The target is a bacterial YdhG-like domain-containing protein.

Target sequence: MKNAPVSTIDQYIRQAPREVQAKLKEMRAIIKSALPPETTEKISYQMPTFFLRGNLVHFAAFKNHIGFYPTPTGVSAFEKELEKYETSKGAIQFPFGKPLPAALIKRIVKYRASENLNKK

Starting minibinder sequence: MSIYKQAVKMAFEKYPDLKDKPLAKKVLDEFIDIADNTGLEAEEVENKLVEKYNLPPRSDIIAAFMFIAEMIEELQ

A model of the two together, with the target as the first chain:
């Protein structure tokens, strides 16, 4: 990433390379479709972030993939389904050359939403 | 021990390779100091440090911060 800091997910996507903007919009839409309407968007840790009683998930564009960050507990809970993806320290890599696994992403996002909604 | 120091200790236990990275110790010690002494929310302190040290999104320190934020929620 070579651009100045951004404050919204829209700004982040606009500054991404044009060839990956559609995939970033797709990722955003998949995540949003799994969440209640009170969920908000922001930038945290220099990444697009969804917030629901705390940070929920993040995502970012890299050279060859989208990085999806549902936190370590989100990764651990779906370890078996994630075996075919590169994963590390709370991050999952979705290559640009393959379709996003929308159903899996939605399940992970719903799991994280449940965790946040059950916190005191 | 403050909840911030406890969460950082848990992060080093979760990600033991952080002990081999001097920048990680420096940044996480600074996180504890600021969080203990200012009343700022943990995420605000973390994002200030991400900017200060120009940490890239793949940084092990950012992974640690995300884990720490989760642990602070559990400890409160």
């Amino acid at each position: 990433m070579k651009n100045a800091p951004v404050s919204t997910i829209d700004q982040y996507i606009r500054q991404a390379p044009r060839e990956v903007q559609a995939k970033l919009k797709e990722m955003r839409a998949i995540i949003k479709s799994a969440l209640p309407p009170e969920t908000t968007e922001k930038i945290s840790y220099q990444m697009p972030t969804f917030f629901l009683r705390g940070n929920l998930v993040h995502f970012a564009a890299f050279k060859n993939h989208i990085g999806f960050y549902p936190t370590p507990t989100g990764v651990s809970a779906f370890e078996k389904e994630l075996e075919k993806y590169e994963t590390s320290k709370g991050a999952i890599q979705f290559p640009f050359g393959k379709p996003l696994p929308a159903a899996l992403i939605k399940r992970i996002v719903k799991y994280r939403a449940s965790e946040n909604l059950n916190k005191k | 021990m403050s909840i911030y120091k406890q969460a950082v200790k848990m992060a080093f236990e979760k990600y033991p390779d952080l002990k081999d990275k001097p920048l990680a110790k420096k940044v996480l010690d600074e996180f504890i100091d600021i969080a203990d002494n200012t009343g700022l929310e943990a995420e605000e302190v973390e994002n200030k440090l991400v900017e200060k040290y120009n940490l890239p999104p793949r940084s092990d320190i950012i992974a640690a911060f995300m884990f720490i934020a989760e642990m602070i929620e559990e400890l409160q």

All structures and binding outcomes here are computed predictions, and none comes from an assay.

What does Arg58Asp do to a binder loop residue that packs on target Phe62 and hydrogen-bonds to target His65?

Prediction: The variant ranks better and becomes the running best. Asp58 keeps the Phe62 contact but not the hydrogen bond. Elsewhere, binder Glu70 no longer sits near the like-charged target Glu115. That relief may contribute, or a small acidic side chain may suit this loop.

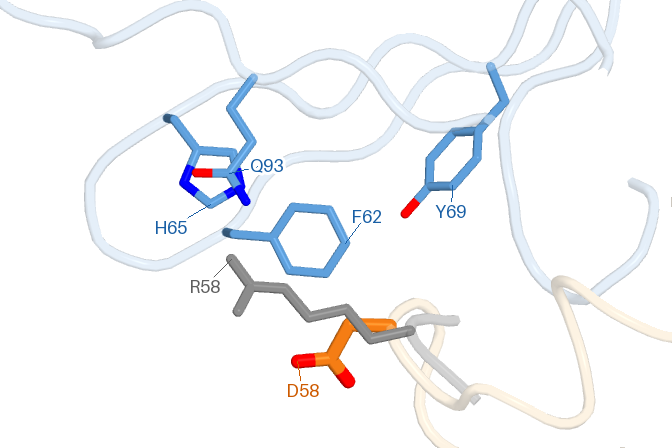
Arg58Asp near target Phe62, His65 and Tyr69, with the old side chain gray, the new one orange and target residues blue. Dashes in these pictures mark polar contacts in a single prediction; the description keeps to bonds found in a majority of the models.

In binder helix 5, Glu73 forms a salt bridge with target Lys119. What follows from Glu73Asp?

Prediction: The edit is harmless but brings no gain, so Glu73 stays. The shorter aspartate makes the same salt bridge, which suggests that either length will serve.

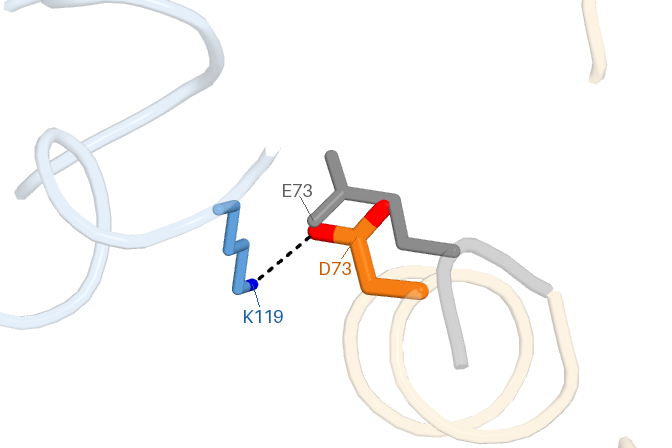
Glu73Asp beside target Lys119.

How does Glu46Tyr fare in helix 4, where the glutamate packs on target Tyr45 and hydrogen-bonds to it?

Prediction: It ranks about level with the running best and is not kept. Tyr46 retains only the packing. The pose shifts, and binder Glu43 trades its bonds to target Lys42 and Asn55 for one to the Tyr45 backbone. Gains and losses may cancel.

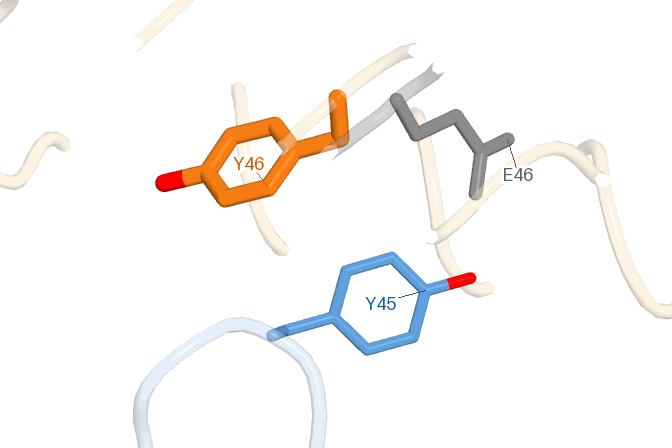
Glu46Tyr beside target Tyr45, with the old binder laid onto the new pose.

Binder Phe65, in helix 5, only grazes target Tyr45. What is the effect of Phe65His?

Prediction: The variant underperforms in silico. His65 is just as peripheral, while binder Glu70 loses its contacts with target Thr73. A smaller, more polar ring may support the helix less well.

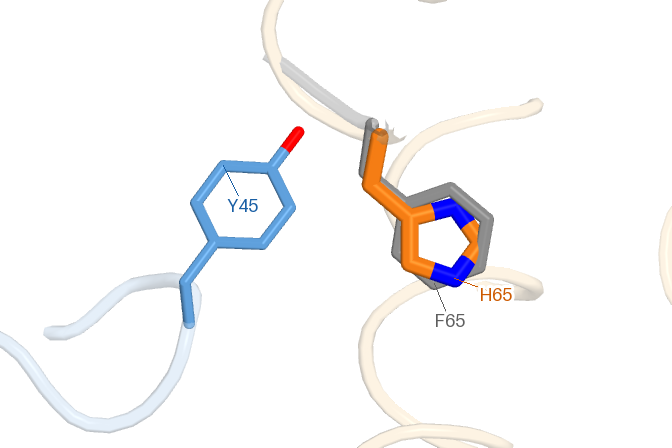
Phe65His near target Tyr45.

What happens when Tyr15Asn and Glu46Pro come together? The binder's loop tyrosine rests against target Lys89, and its glutamate engages target Tyr45.

Prediction: The pair is harmful. Asn15 finds no lasting partner, Pro46 scarcely reaches Tyr45, and binder Asp17 loses its salt bridge to Lys89. Proline may also strain helix 4, but neither edit can be singled out.

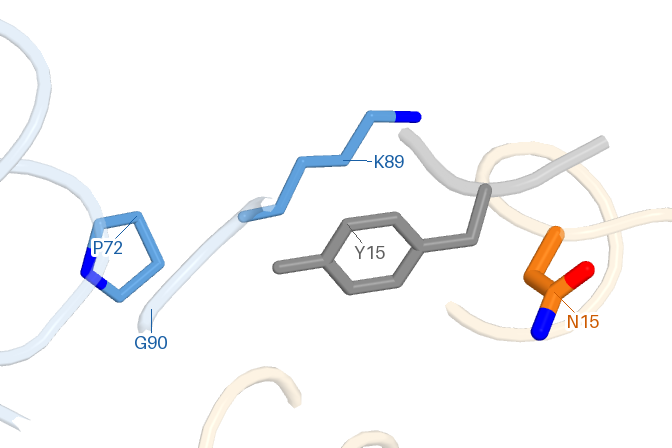
Tyr15Asn near target Pro72, Lys89 and Gly90.

Binder Asp58 lies against target Phe62. How does Asp58Trp compare?

Prediction: It ranks worse. Trp58 also packs on Phe62, but binder Asp60 loses its salt bridge to target Lys89 and binder Met66 leaves target Met47. The bulky ring may unsettle the loop and the helix that follows.

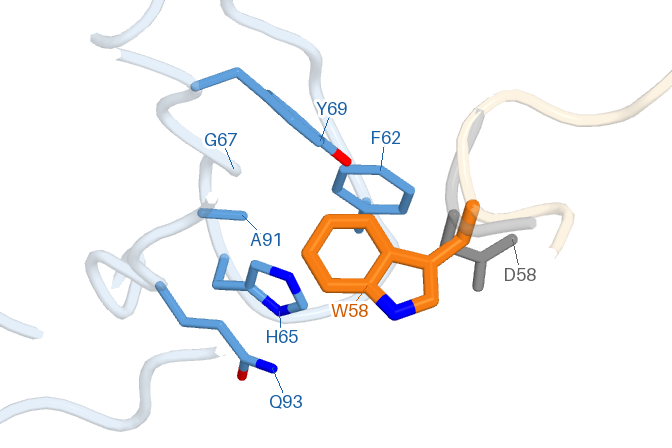
Asp58Trp among target residues including Phe62, His65 and Tyr69.

What comes of Met66Asp, at a helix 5 position that packs against target Tyr45, Met47, His58 and Tyr69?

Prediction: The edit is harmful. The pose shifts, and Asp66 hydrogen-bonds to target Asn55 and His58 while giving up the other three packing partners. These bonds probably cannot repay the cost of placing a charge in a largely hydrophobic patch.

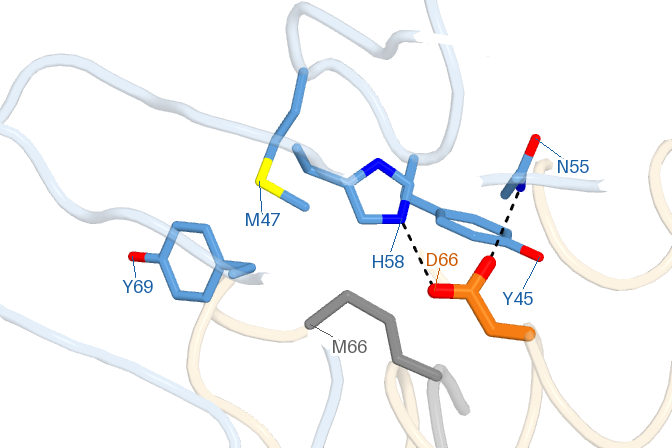
Met66Asp among target Tyr45, Met47, Asn55, His58 and Tyr69.

How does Phe65Trp affect the binder, given the phenylalanine's faint contact with target Tyr45?

Prediction: The variant underperforms in silico. Trp65 does pack on Tyr45, but neighboring binder Met66 loses target Met47. Taken with the histidine result, this suggests that phenylalanine has the size and character the site prefers.

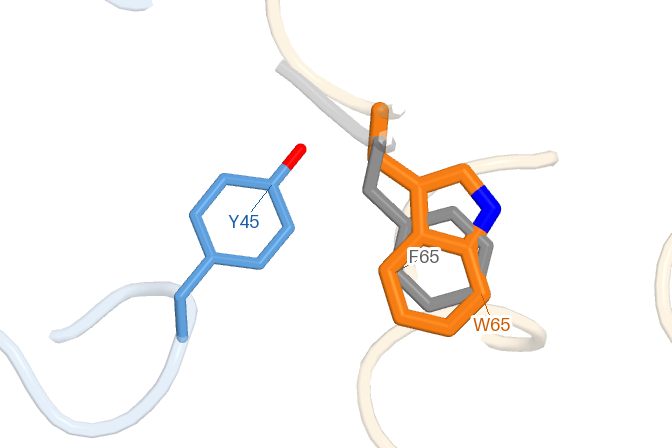
Phe65Trp beside target Tyr45.

Binder Asn47, in helix 4, hydrogen-bonds to the backbone of target Tyr45. What does Asn47Tyr do?

Prediction: It ranks far worse, and the binder has no reliable modelled placement. A large ring probably cannot reproduce the amide's close approach to the target backbone.

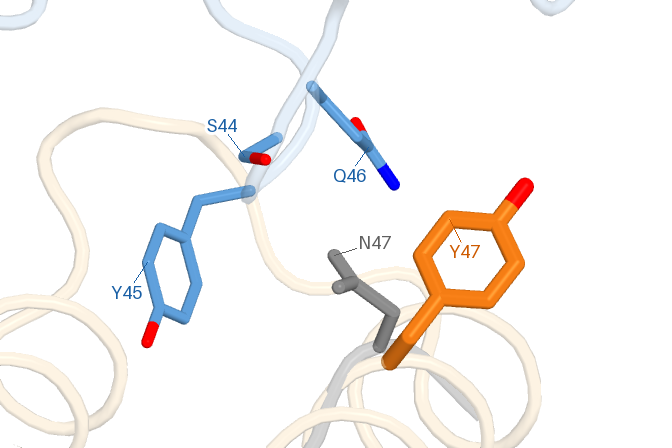
Asn47Tyr near target Ser44, Tyr45 and Gln46.

What about Asp58Leu with Met66Phe? The binder's aspartate touches target Phe62, and its methionine sits among target Tyr45, Met47, His58 and Tyr69.

Prediction: Together they are harmful. Phe66 keeps all of methionine's partners and Leu58 adds target Met47, Gly67 and Tyr69, but binder Phe67 comes off target Pro72. Extra hydrophobic contact evidently need not mean a better fit, though either edit could be responsible.

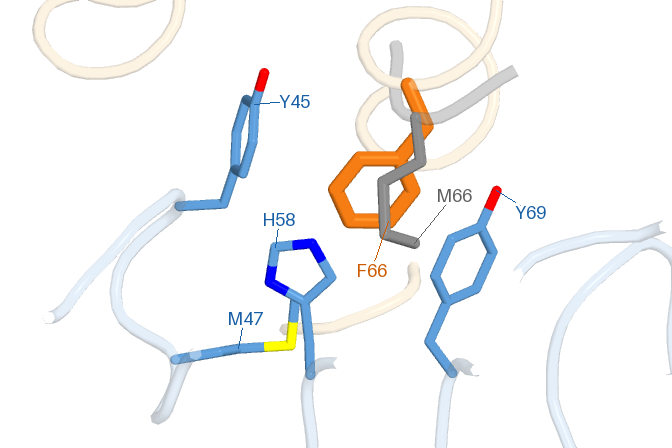
Met66Phe among target Tyr45, Met47, His58 and Tyr69.

In helix 5, binder Ile62 packs on target Tyr45 and binder Ala69 just brushes it. How do Ile62Val and Ala69Asn fare together?

Prediction: The variant outperforms the running best in silico, and both edits carry forward. Val62 still packs on Tyr45, Asn69 lightly touches Tyr45 and target Asn55, and binder Met66 loses target Met47. These contacts do not explain the gain or show which edit supplies it.

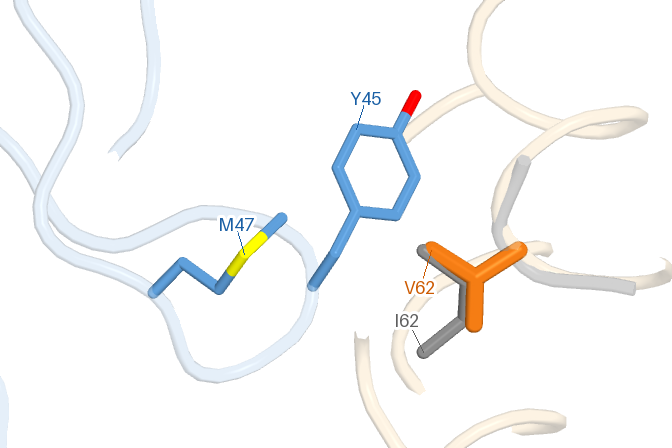
Ile62Val near target Tyr45 and Met47.

What does Lys14Met change in helix 1, where the lysine has no stable contact with the target?

Prediction: The edit is helpful and joins the running best. Met14 packs on target Pro72 and Lys89, and its backbone hydrogen-bonds to Lys89. Binder Asp17 and Asp60 lose their salt bridges to that lysine, while binder Asn47 regains a bond to target Ser44 and binder Glu70 pairs with target Lys119. An uncharged chain can probably settle where a positive one would be repelled.

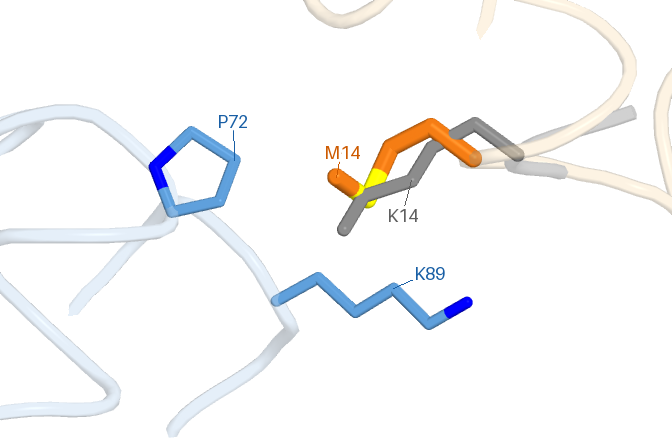
Lys14Met beside target Pro72 and Lys89.

Binder Glu43, in helix 4, forms a salt bridge with target Lys42 and hydrogen bonds with target Ser44 and Asn55, while binder Asn69 skims target Tyr45 and Asn55. What follows from Glu43Asp with Asn69Gln?

Prediction: The combination ranks worse. Asp43 keeps only the salt bridge, binder Asn47 also lets go of Ser44, and Gln69 remains marginal. Shorter reach at position 43 is a plausible cause, although it is not tested alone.

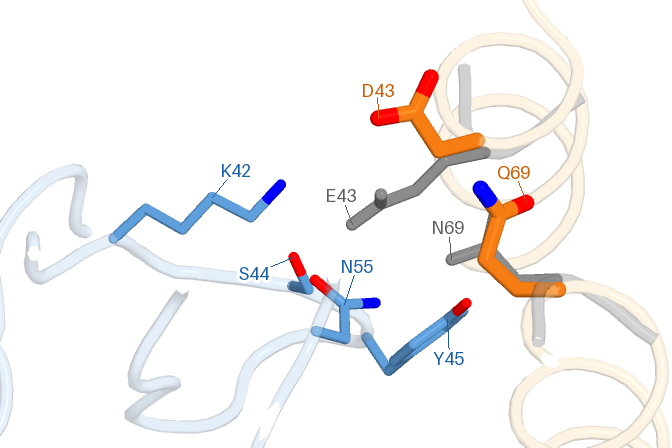
Glu43Asp and Asn69Gln near target Lys42, Ser44, Tyr45 and Asn55.

How does the binder respond to Asn54Glu with Met66Gln? The loop asparagine has no regular target partner, whereas the methionine contacts target Tyr45, Met47, His58 and Tyr69.

Prediction: The pair is very harmful, leaving the binding arrangement uncertain. A polar group in the hydrophobic patch would echo the Met66Asp result, but the new loop charge could also contribute.

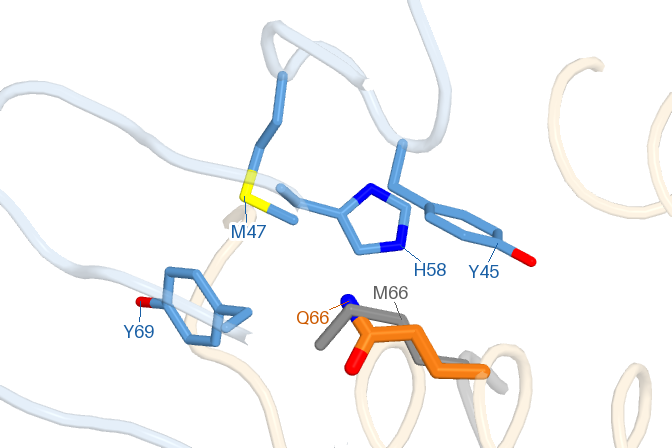
Met66Gln among target Tyr45, Met47, His58 and Tyr69.

Binder Asn47 now hydrogen-bonds to both target Ser44 and the backbone of target Tyr45. What is the effect of Asn47Ile?

Prediction: The variant badly underperforms in silico, and no dependable pose emerges. Isoleucine's side chain cannot form hydrogen bonds. Since tyrosine also fares poorly, the position probably needs a compact polar group.

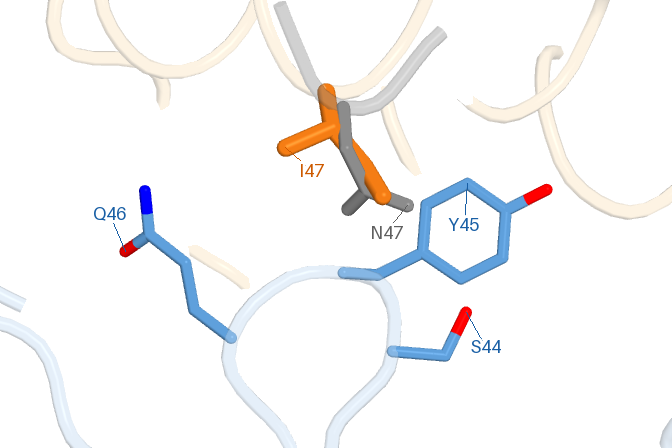
Asn47Ile near target Ser44, Tyr45 and Gln46.

What does Met71Lys do at a helix 5 position that makes no consistent target contact?

Prediction: It ranks better and is carried forward. Lys71 stays clear of the target too, so contacts offer no explanation. The lysine might interact favorably with the binder's own nearby glutamates.

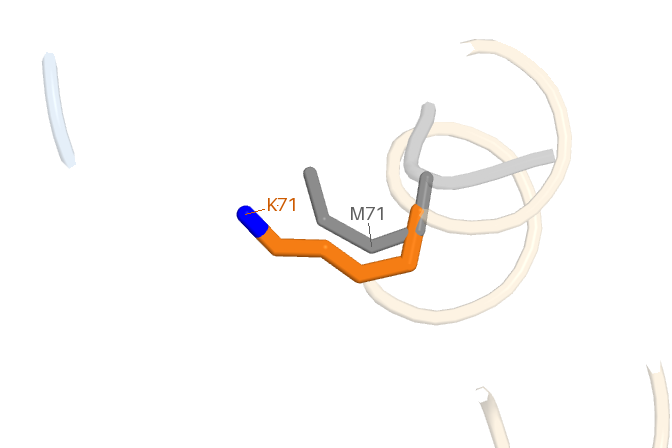
Met71Lys, with no target residue close enough to be drawn.

Binder Met14 packs on target Pro72 and Lys89, with a backbone hydrogen bond to the latter. What happens with Met14Lys?

Prediction: The reversal ranks far worse, so Met14 stays. Lys14 holds none of these contacts, and binder Asn47 loses target Ser44. Binder Asp60 and Ala63 pack on Lys89 instead, apparently without compensating. Both directions of this edit thus favor methionine.

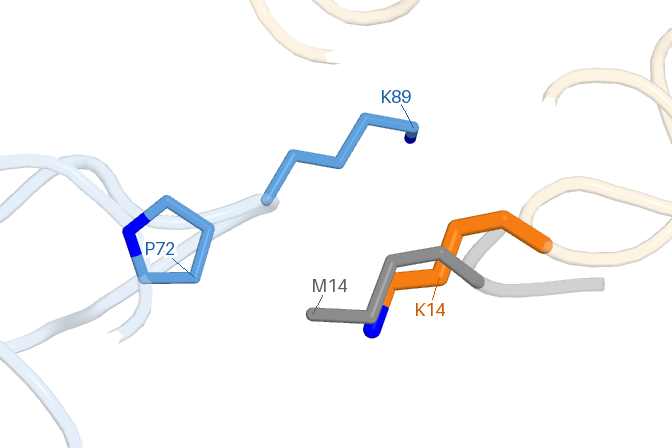
Met14Lys beside target Pro72 and Lys89.

The overall best design carries Lys14Met, Arg58Asp, Ile62Val, Ala69Asn and Met71Lys. It ranks far better than the start, and its interface is predicted with confidence.

Final sequence: MSIYKQAVKMAFEMYPDLKDKPLAKKVLDEFIDIADNTGLEAEEVENKLVEKYNLPPDSDIVAAFMFINEKIEELQ

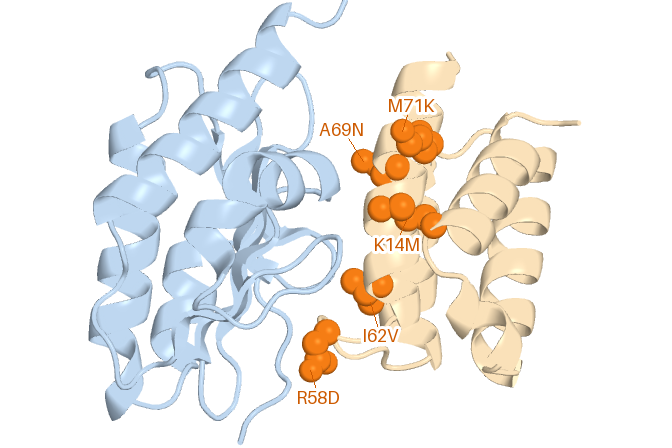
The whole final complex, with the target pale blue, the binder pale orange and side chains that differ from the start as orange spheres.

For this target, the predictions favor a hydrophobic center with well-fitted polar contacts beside it. Binder Met66 covers target Tyr45, Met47, His58 and Tyr69, while binder Val62 and Phe65 add packing on Tyr45. Binder Asn47 supplies a compact amide for target Ser44 and the Tyr45 backbone, and binder Glu43 has the length to reach target Lys42, Ser44 and Asn55. At target Lys89, the favored partners are binder Met14, which also covers target Pro72, and binder Tyr15. Aspartate is preferred at binder position 58, beside target Phe62, and lysine at 71, away from the interface. There is some latitude at binder positions 46 and 73.

The predictions argue against lysine at binder position 14, aromatic or hydrophobic replacements at 47, arginine or tryptophan at 58, histidine or tryptophan at 65, and an acidic or probably any strongly polar side chain at 66.